Substitutions in a minibinder against a hemerythrin domain

A methionine, with two phenylalanines and a leucine nearby and charged residues around them, marked the largely helical site on the target, a hemerythrin domain-containing protein from Alphaproteobacteria. Structures and effects were computed, not measured, with each effect based on how a structure prediction model scored the interface.

Target sequence: MADGLELENRTSLPEHMRELVKLFPRDGWATHPNFGALTRFWLDRHGMFRELMTHLHNDARLMADKGMDPQTYARRLSRFGGLFVGQLHEHHTVEDHHYFPLLVAREKPLQAGFDLLDADHHAIDEHLHAFTEEANALLMSANQPEASSAYGLAARFSQTLSGLDRMLDRHLVDEEEIIVPVLLKHGEGSFGG

Starting minibinder, 63 residues: MDDDDDELRENLLKFLKRLKEIFEEWVEEQKKNGKFDPKNIEGKRKHFLKYIEFVLEFLDALE

Structure prediction before any mutation:
Amino acid sequence: MADGLELENRTSLPEHMRELVKLFPRDGWATHPNFGALTRFWLDRHGMFRELMTHLHNDARLMADKGMDPQTYARRLSRFGGLFVGQLHEHHTVEDHHYFPLLVAREKPLQAGFDLLDADHHAIDEHLHAFTEEANALLMSANQPEASSAYGLAARFSQTLSGLDRMLDRHLVDEEEIIVPVLLKHGEGSFGG
Amino acid sequence: MDDDDDELRENLLKFLKRLKEIFEEWVEEQKKNGKFDPKNIEGKRKHFLKYIEFVLEFLDALE
Repeated sequence: MADGLELENRTSLPEHMRELVKLFPRDGWATHPNFGALTRFWLDRHGMFRELMTHLHNDARLMADKGMDPQTYARRLSRFGGLFVGQLHEHHTVEDHHYFPLLVAREKPLQAGFDLLDADHHAIDEHLHAFTEEANALLMSANQPEASSAYGLAARFSQTLSGLDRMLDRHLVDEEEIIVPVLLKHGEGSFGG
Repeated sequence: MDDDDDELRENLLKFLKRLKEIFEEWVEEQKKNGKFDPKNIEGKRKHFLKYIEFVLEFLDALE
């Protein structure tokens, strides 16, 4: 993966992967006759990951600014962080093992696009590992009697979350622009929907 | 912070209420298009249940 395609450095979907989204632009998705329950669920689930990321980031910023009790932050981080990691991993597992093979079989010229998305899932998994390590260190610090170091760790964690938010949003936007046009072109019934 | 939690909780409750409707609409569309296959319906039902579980876990985390 070279030439600015790595998720950490990608700012847009490469032009040769945009052939279908040019035919099915985003502003026409919701009114397309083939826009059905599967596509709505997929986009809504992506929205929930964006909400959860925003929530995690807001909490970390508030904690870094000493606006939240460290023990309260630790409880929230443990619950929301665990949900984020577990649910995102499950979402990508279903995509990798069930949906992406079906989609690429119907649109073989988009093989490179699906390879990109698969690489994104691996990159995100690596960043989720780093997320978990930082979160655990923060949880340990926040539960000590004098949790003063937790504020500094939260500031660093907020920076980590800002980077992950950007990468996740990049991935989700690009994924939507690869997968939704395939669903609209062929109809959801071709993919179990 | 508490206002953000309340707004998020409200949005999740609206989505949870709609999940049942979305699955029922999908089932009716399968029947209407002559695509009713019990194995396919069961696979999709399990998938929808995972979405419901996610929303419920998210709501539980807000308590």

Two binder helices lay across the site. That methionine, target M48, met binder L12 and F15 from the first helix and F54 from the second. Target F41 and F80 lay toward opposite ends of the patch. The starting design served as the first lead.

The variant with V55R and A61Q scored below the starting design. On the second helix, V55 had grazed target M48 and A61 had rested on target F80. Long polar side chains may have suited these greasy spots poorly, but the model could not place the variant reliably.

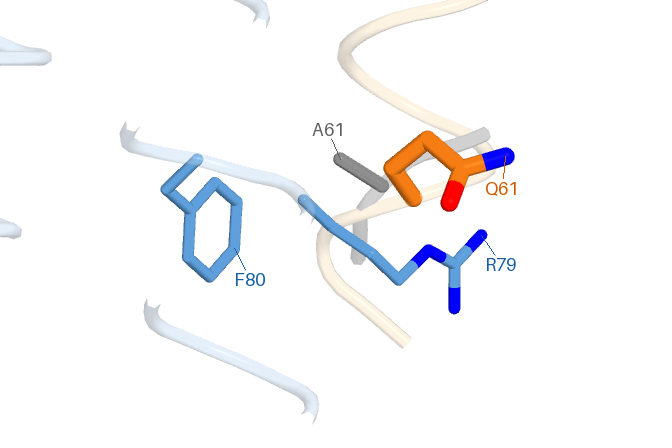
A61Q near target R79 and F80, with the variant overlaid on the earlier pose, the old side chain gray, the new one orange and target residues blue. Only one of the repeated predictions is pictured each time, with dashes for its possible hydrogen bonds; the text follows the consensus of the predictions, so the two can differ.

F15G with A61M was also less likely to bind, by the model, and its position was uncertain. Glycine removed the ring that had covered target D44 and M48, and it generally destabilizes helices. The larger side chain at binder position 61 could have contributed too.

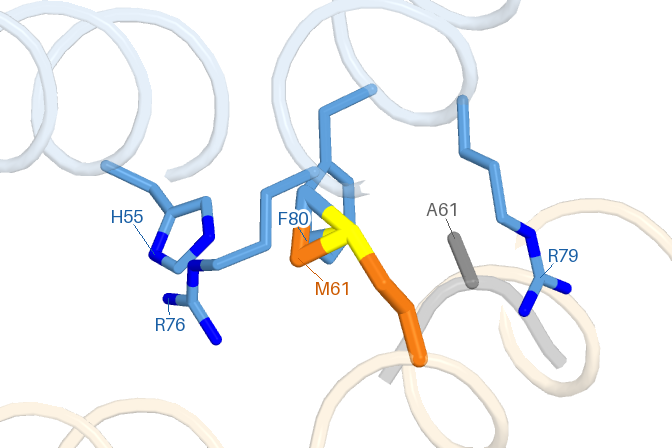
A61M beside target H55, R76, R79 and F80.

L8R and E57M together were expected to reduce affinity. In the current lead, L8 lay against target E51 and H55, while E57 touched target L83 and hydrogen-bonded to Q87. No dependable complex emerged to show which change mattered.

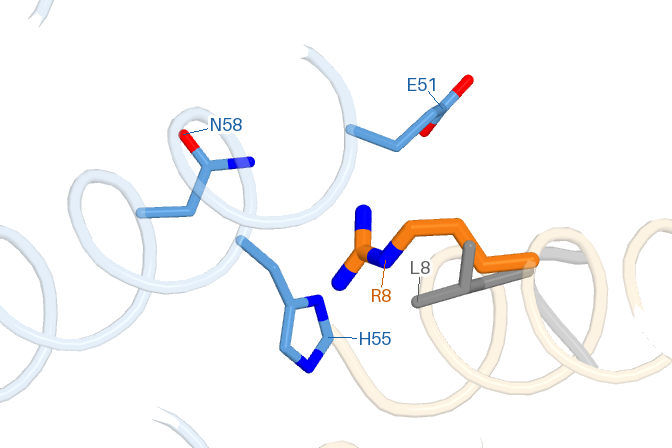
L8R near target E51, H55 and N58, with the variant overlaid on the earlier pose.

Pairing E57Q with F58Y scored below the current lead. Binder F58 had nestled among target L52, F80 and L83, where an added hydroxyl might be costly to bury. That remained a guess, since the variant had no trustworthy placement.

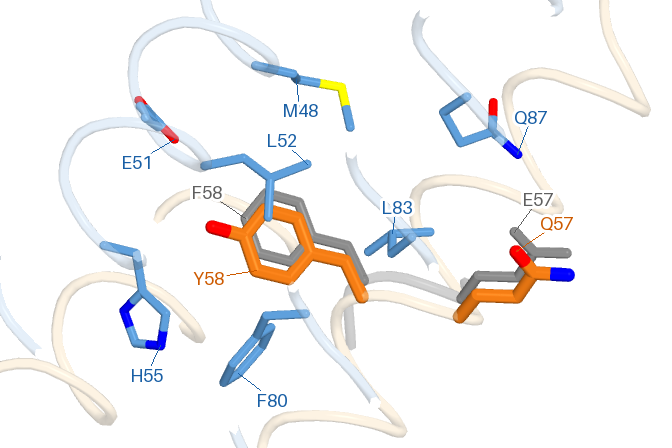
F58Y and E57Q among target residues including L52, F80, L83 and Q87.

L8A plus F54Y scored about level with the current lead and was not kept. A8 still reached target H55 but not E51. Y54 held target M48, L52, L83 and Q87 while losing R45 and F49. Contacts gained elsewhere, with target F41 and R79, may have offset the losses.

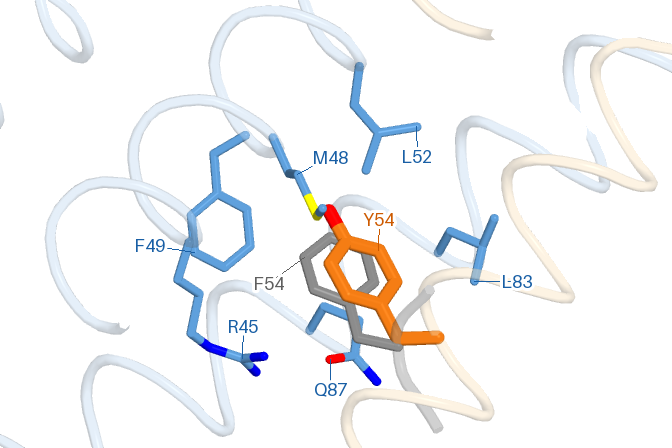
F54Y surrounded by target R45, M48, F49, L52, L83 and Q87.

The model rated L12R with F15L less likely to bind. Both original first-helix residues had leaned on target M48, so introducing a charge and removing a ring plausibly spoiled its hydrophobic cover. The new contacts could not be read with confidence.

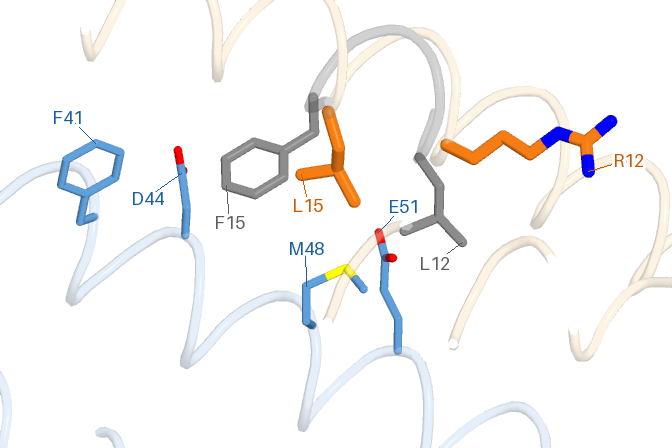
F15L and L12R facing target F41, D44, M48 and E51.

Expected affinity fell with K35N and E57F, and the binding arrangement became uncertain. Loop residue K35 had no lasting target contact, whereas phenylalanine could not replace the hydrogen bond from E57 to target Q87. This made E57F the likelier cause, though it was not tested alone.

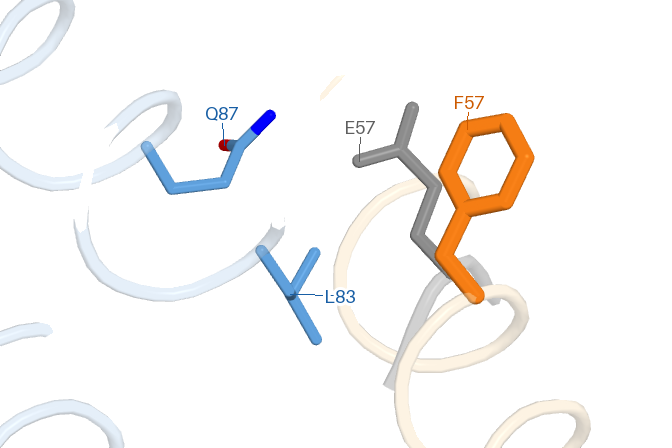
E57F next to target L83 and Q87.

I22T with D60E left predicted binding essentially unchanged, so the starting design stayed. On the first helix, T22 kept target A37 and F41 but let go of R40. Near the binder's C-terminus, E60 only brushed target R79, with which D60 had formed a salt bridge. Neither lost interaction appeared essential.

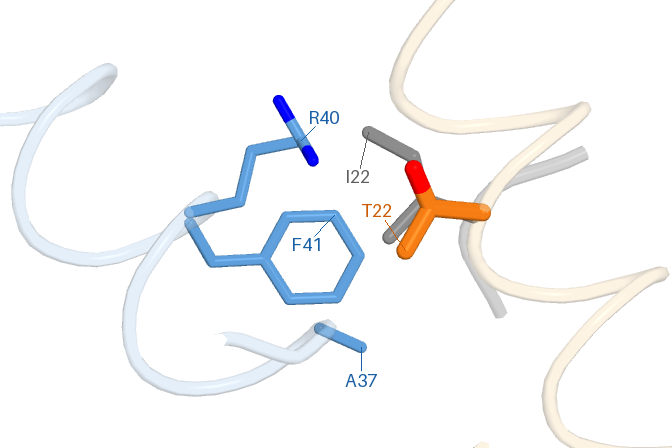
I22T against target A37, R40 and F41.

F15Y and L62F likewise scored on a par with the current lead and were set aside. Y15 still covered target D44 and M48, and F62 touched target F80 as leucine had. Binder D60 lost its salt bridge to target R79, again without evident cost.

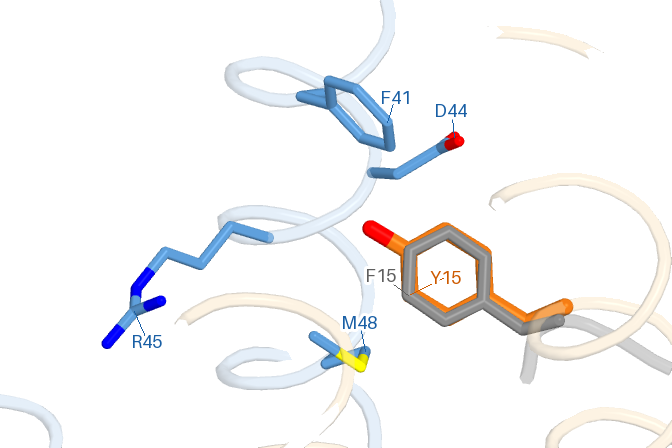
F15Y alongside target F41, D44, R45 and M48.

The variant with D37S and F58M scored far above the starting design and became the current lead. Loop position 37 made no persistent target contact before or after. M58 retained target L52 and F80 but gave up L83. On the first helix, binder D4 and N11 gained hydrogen bonds to target N58 and E51, respectively, while binder L8 lost target E51. A flexible methionine may have let both helices settle better than the rigid ring had, although an indirect effect of S37 could not be excluded.

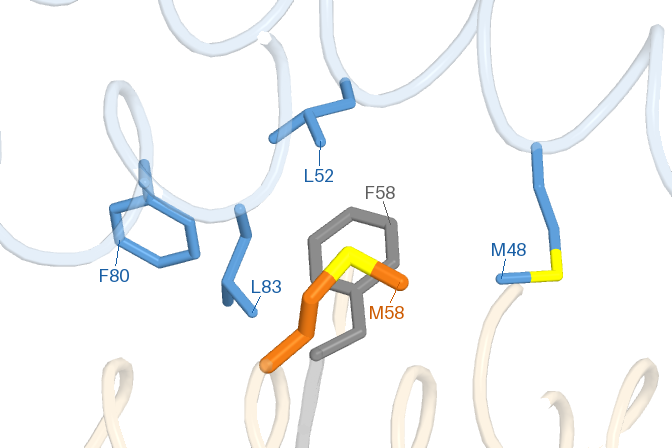
F58M amid target M48, L52, F80 and L83.

On that background, N11S with E57M was expected to reduce affinity sharply. The shorter S11 lost the hydrogen bond to target E51 and hardly reached it. M57 stayed on target L83 but lacked the backbone hydrogen bond that E57 had made with target R79, and binder M58 slipped off target F80. Losing polar links on both helices may explain the size of the drop.

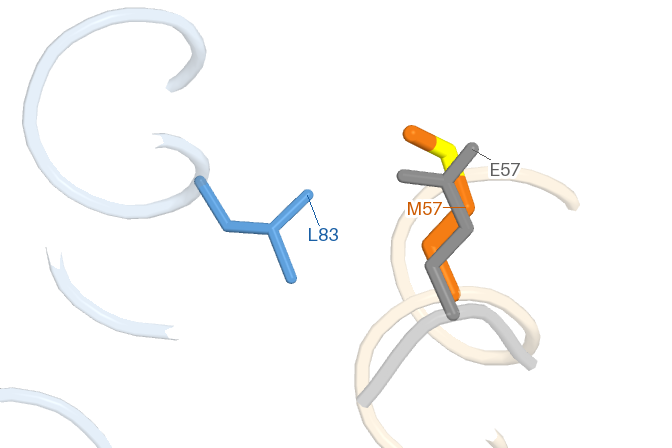
E57M beside target L83.

L8F with A61I was more likely to bind, by the model, and both substitutions were carried forward. Where L8 had touched only target H55, F8 spanned E51, L52, H55 and F80. I61 lay on target R79 and F80 as alanine had, without the backbone hydrogen bond to target R75, and binder E57 gained a salt bridge to R79. The ring's reach into the hydrophobic patch offered a plausible explanation, but the two substitutions were not separated.

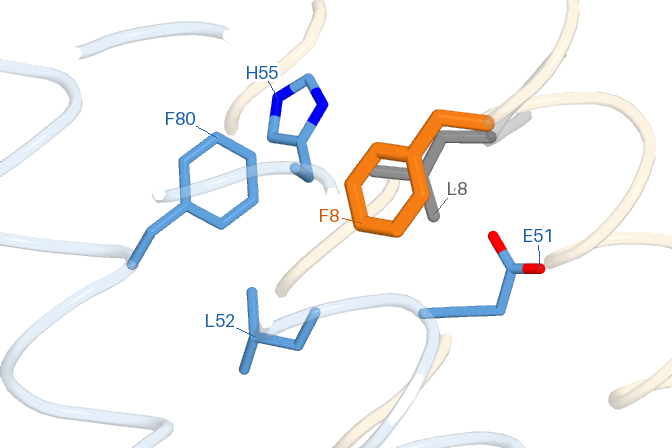
L8F with target E51, L52, H55 and F80.

K44V and H47E made no appreciable difference to the score and were not adopted. On the second helix, V44 lost lysine's hydrogen bond to target Y99. E47 picked up that partner and turned histidine's hydrogen bond with target R45 into a salt bridge, so gains and losses may have cancelled.

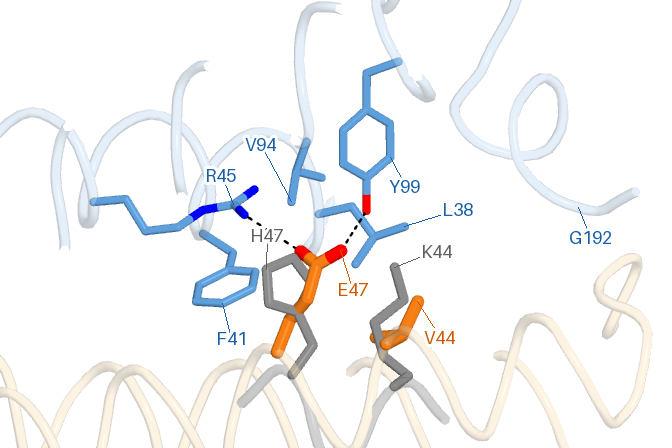
H47E and K44V near target residues including L38, F41, R45 and Y99.

Y51W with I61F scored far below the current lead. Y51 had sat against target F41, R45 and F49, whereas W51 met M48 and Q87. F61 lost target F80 and lay among R75, R76 and R79, and the salt bridges from binder E57 and D60 to R79 disappeared. One or both side chains were probably too bulky for the second helix to seat as before.

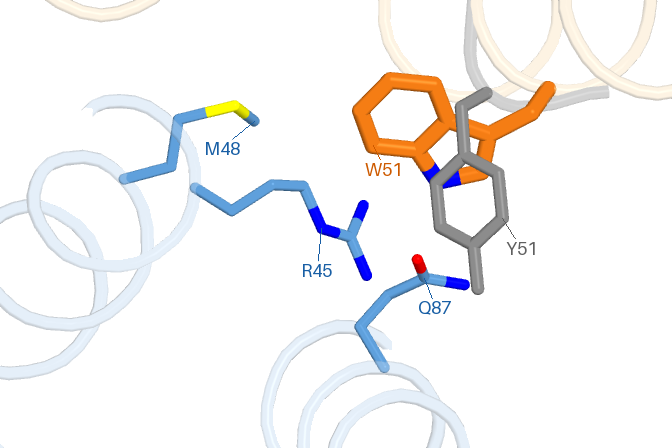
Y51W near target R45, M48 and Q87, with the old binder overlaid on the new pose.

With E29A and H47E, expected affinity held steady and the current lead remained. A29 removed a negative charge close to target E188, and E47 again paired with target R45 and hydrogen-bonded to Y99. These favorable-looking changes did not explain the flat result.

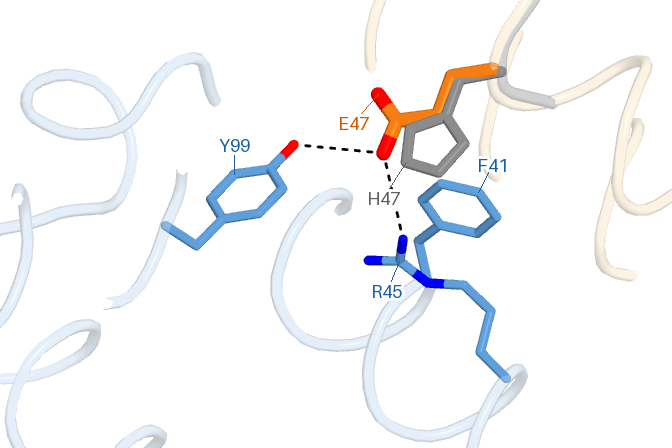
H47E facing target F41, R45 and Y99.

R18K plus F48I was about as likely to bind as the current lead, by the model, and was not retained. K18 still touched target D44 but lost arginine's salt bridge, while I48 took over the ring's contact with target F41. Both positions seemed to tolerate related chemistry.

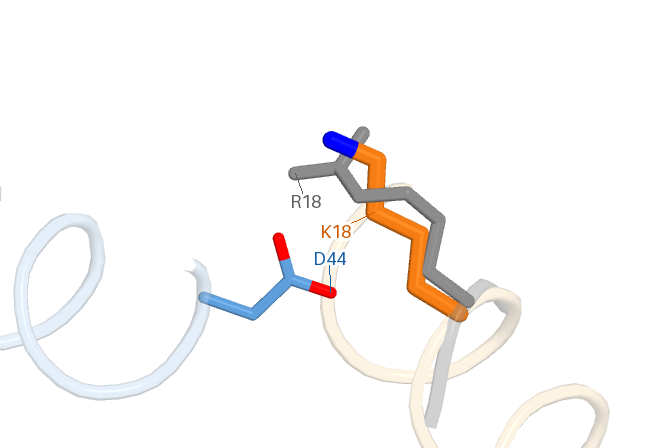
R18K next to target D44.

The best design overall carried L8F, D37S, F58M and A61I. It scored far above the start, and its interface was predicted with confidence.

Final sequence: MDDDDDEFRENLLKFLKRLKEIFEEWVEEQKKNGKFSPKNIEGKRKHFLKYIEFVLEMLDILE

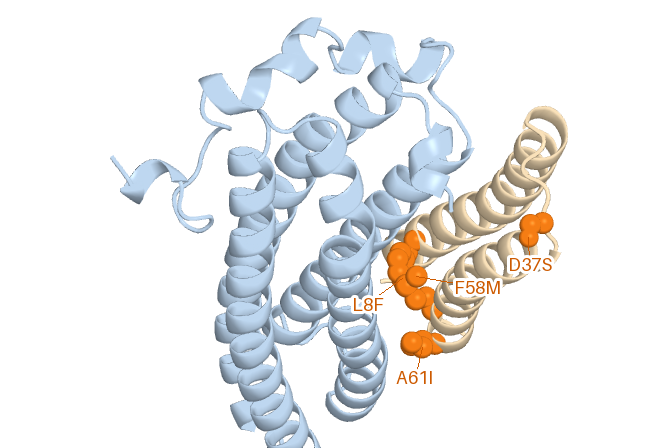
The whole final complex, with the target pale blue, the binder pale orange and side chains that differ from the start as orange spheres.

Overall, the predictions favored a hydrophobic binder face with carefully sized side chains. Around target L52 and F80, the preferred combination was an aromatic ring at binder position 8, a flexible methionine at 58 and a branched aliphatic residue at 61. Target M48 was covered by rings at binder positions 15 and 54, with phenylalanine or tyrosine accepted. Binder Y51 and a hydrophobic residue at 48 served target F41.

At the polar edges, the predictions favored keeping binder N11 against target E51 and binder E57 near target R79. Every variant replacing E57 scored lower, though each carried a second substitution. Salt bridges from binder positions 18, 47 and 60 seemed to matter less. With the same caution about paired substitutions, the changes to avoid were arginine at binder positions 8, 12 or 55, loss of the ring at 15, tyrosine at 58, tryptophan at 51, and glutamine, methionine or phenylalanine at 61.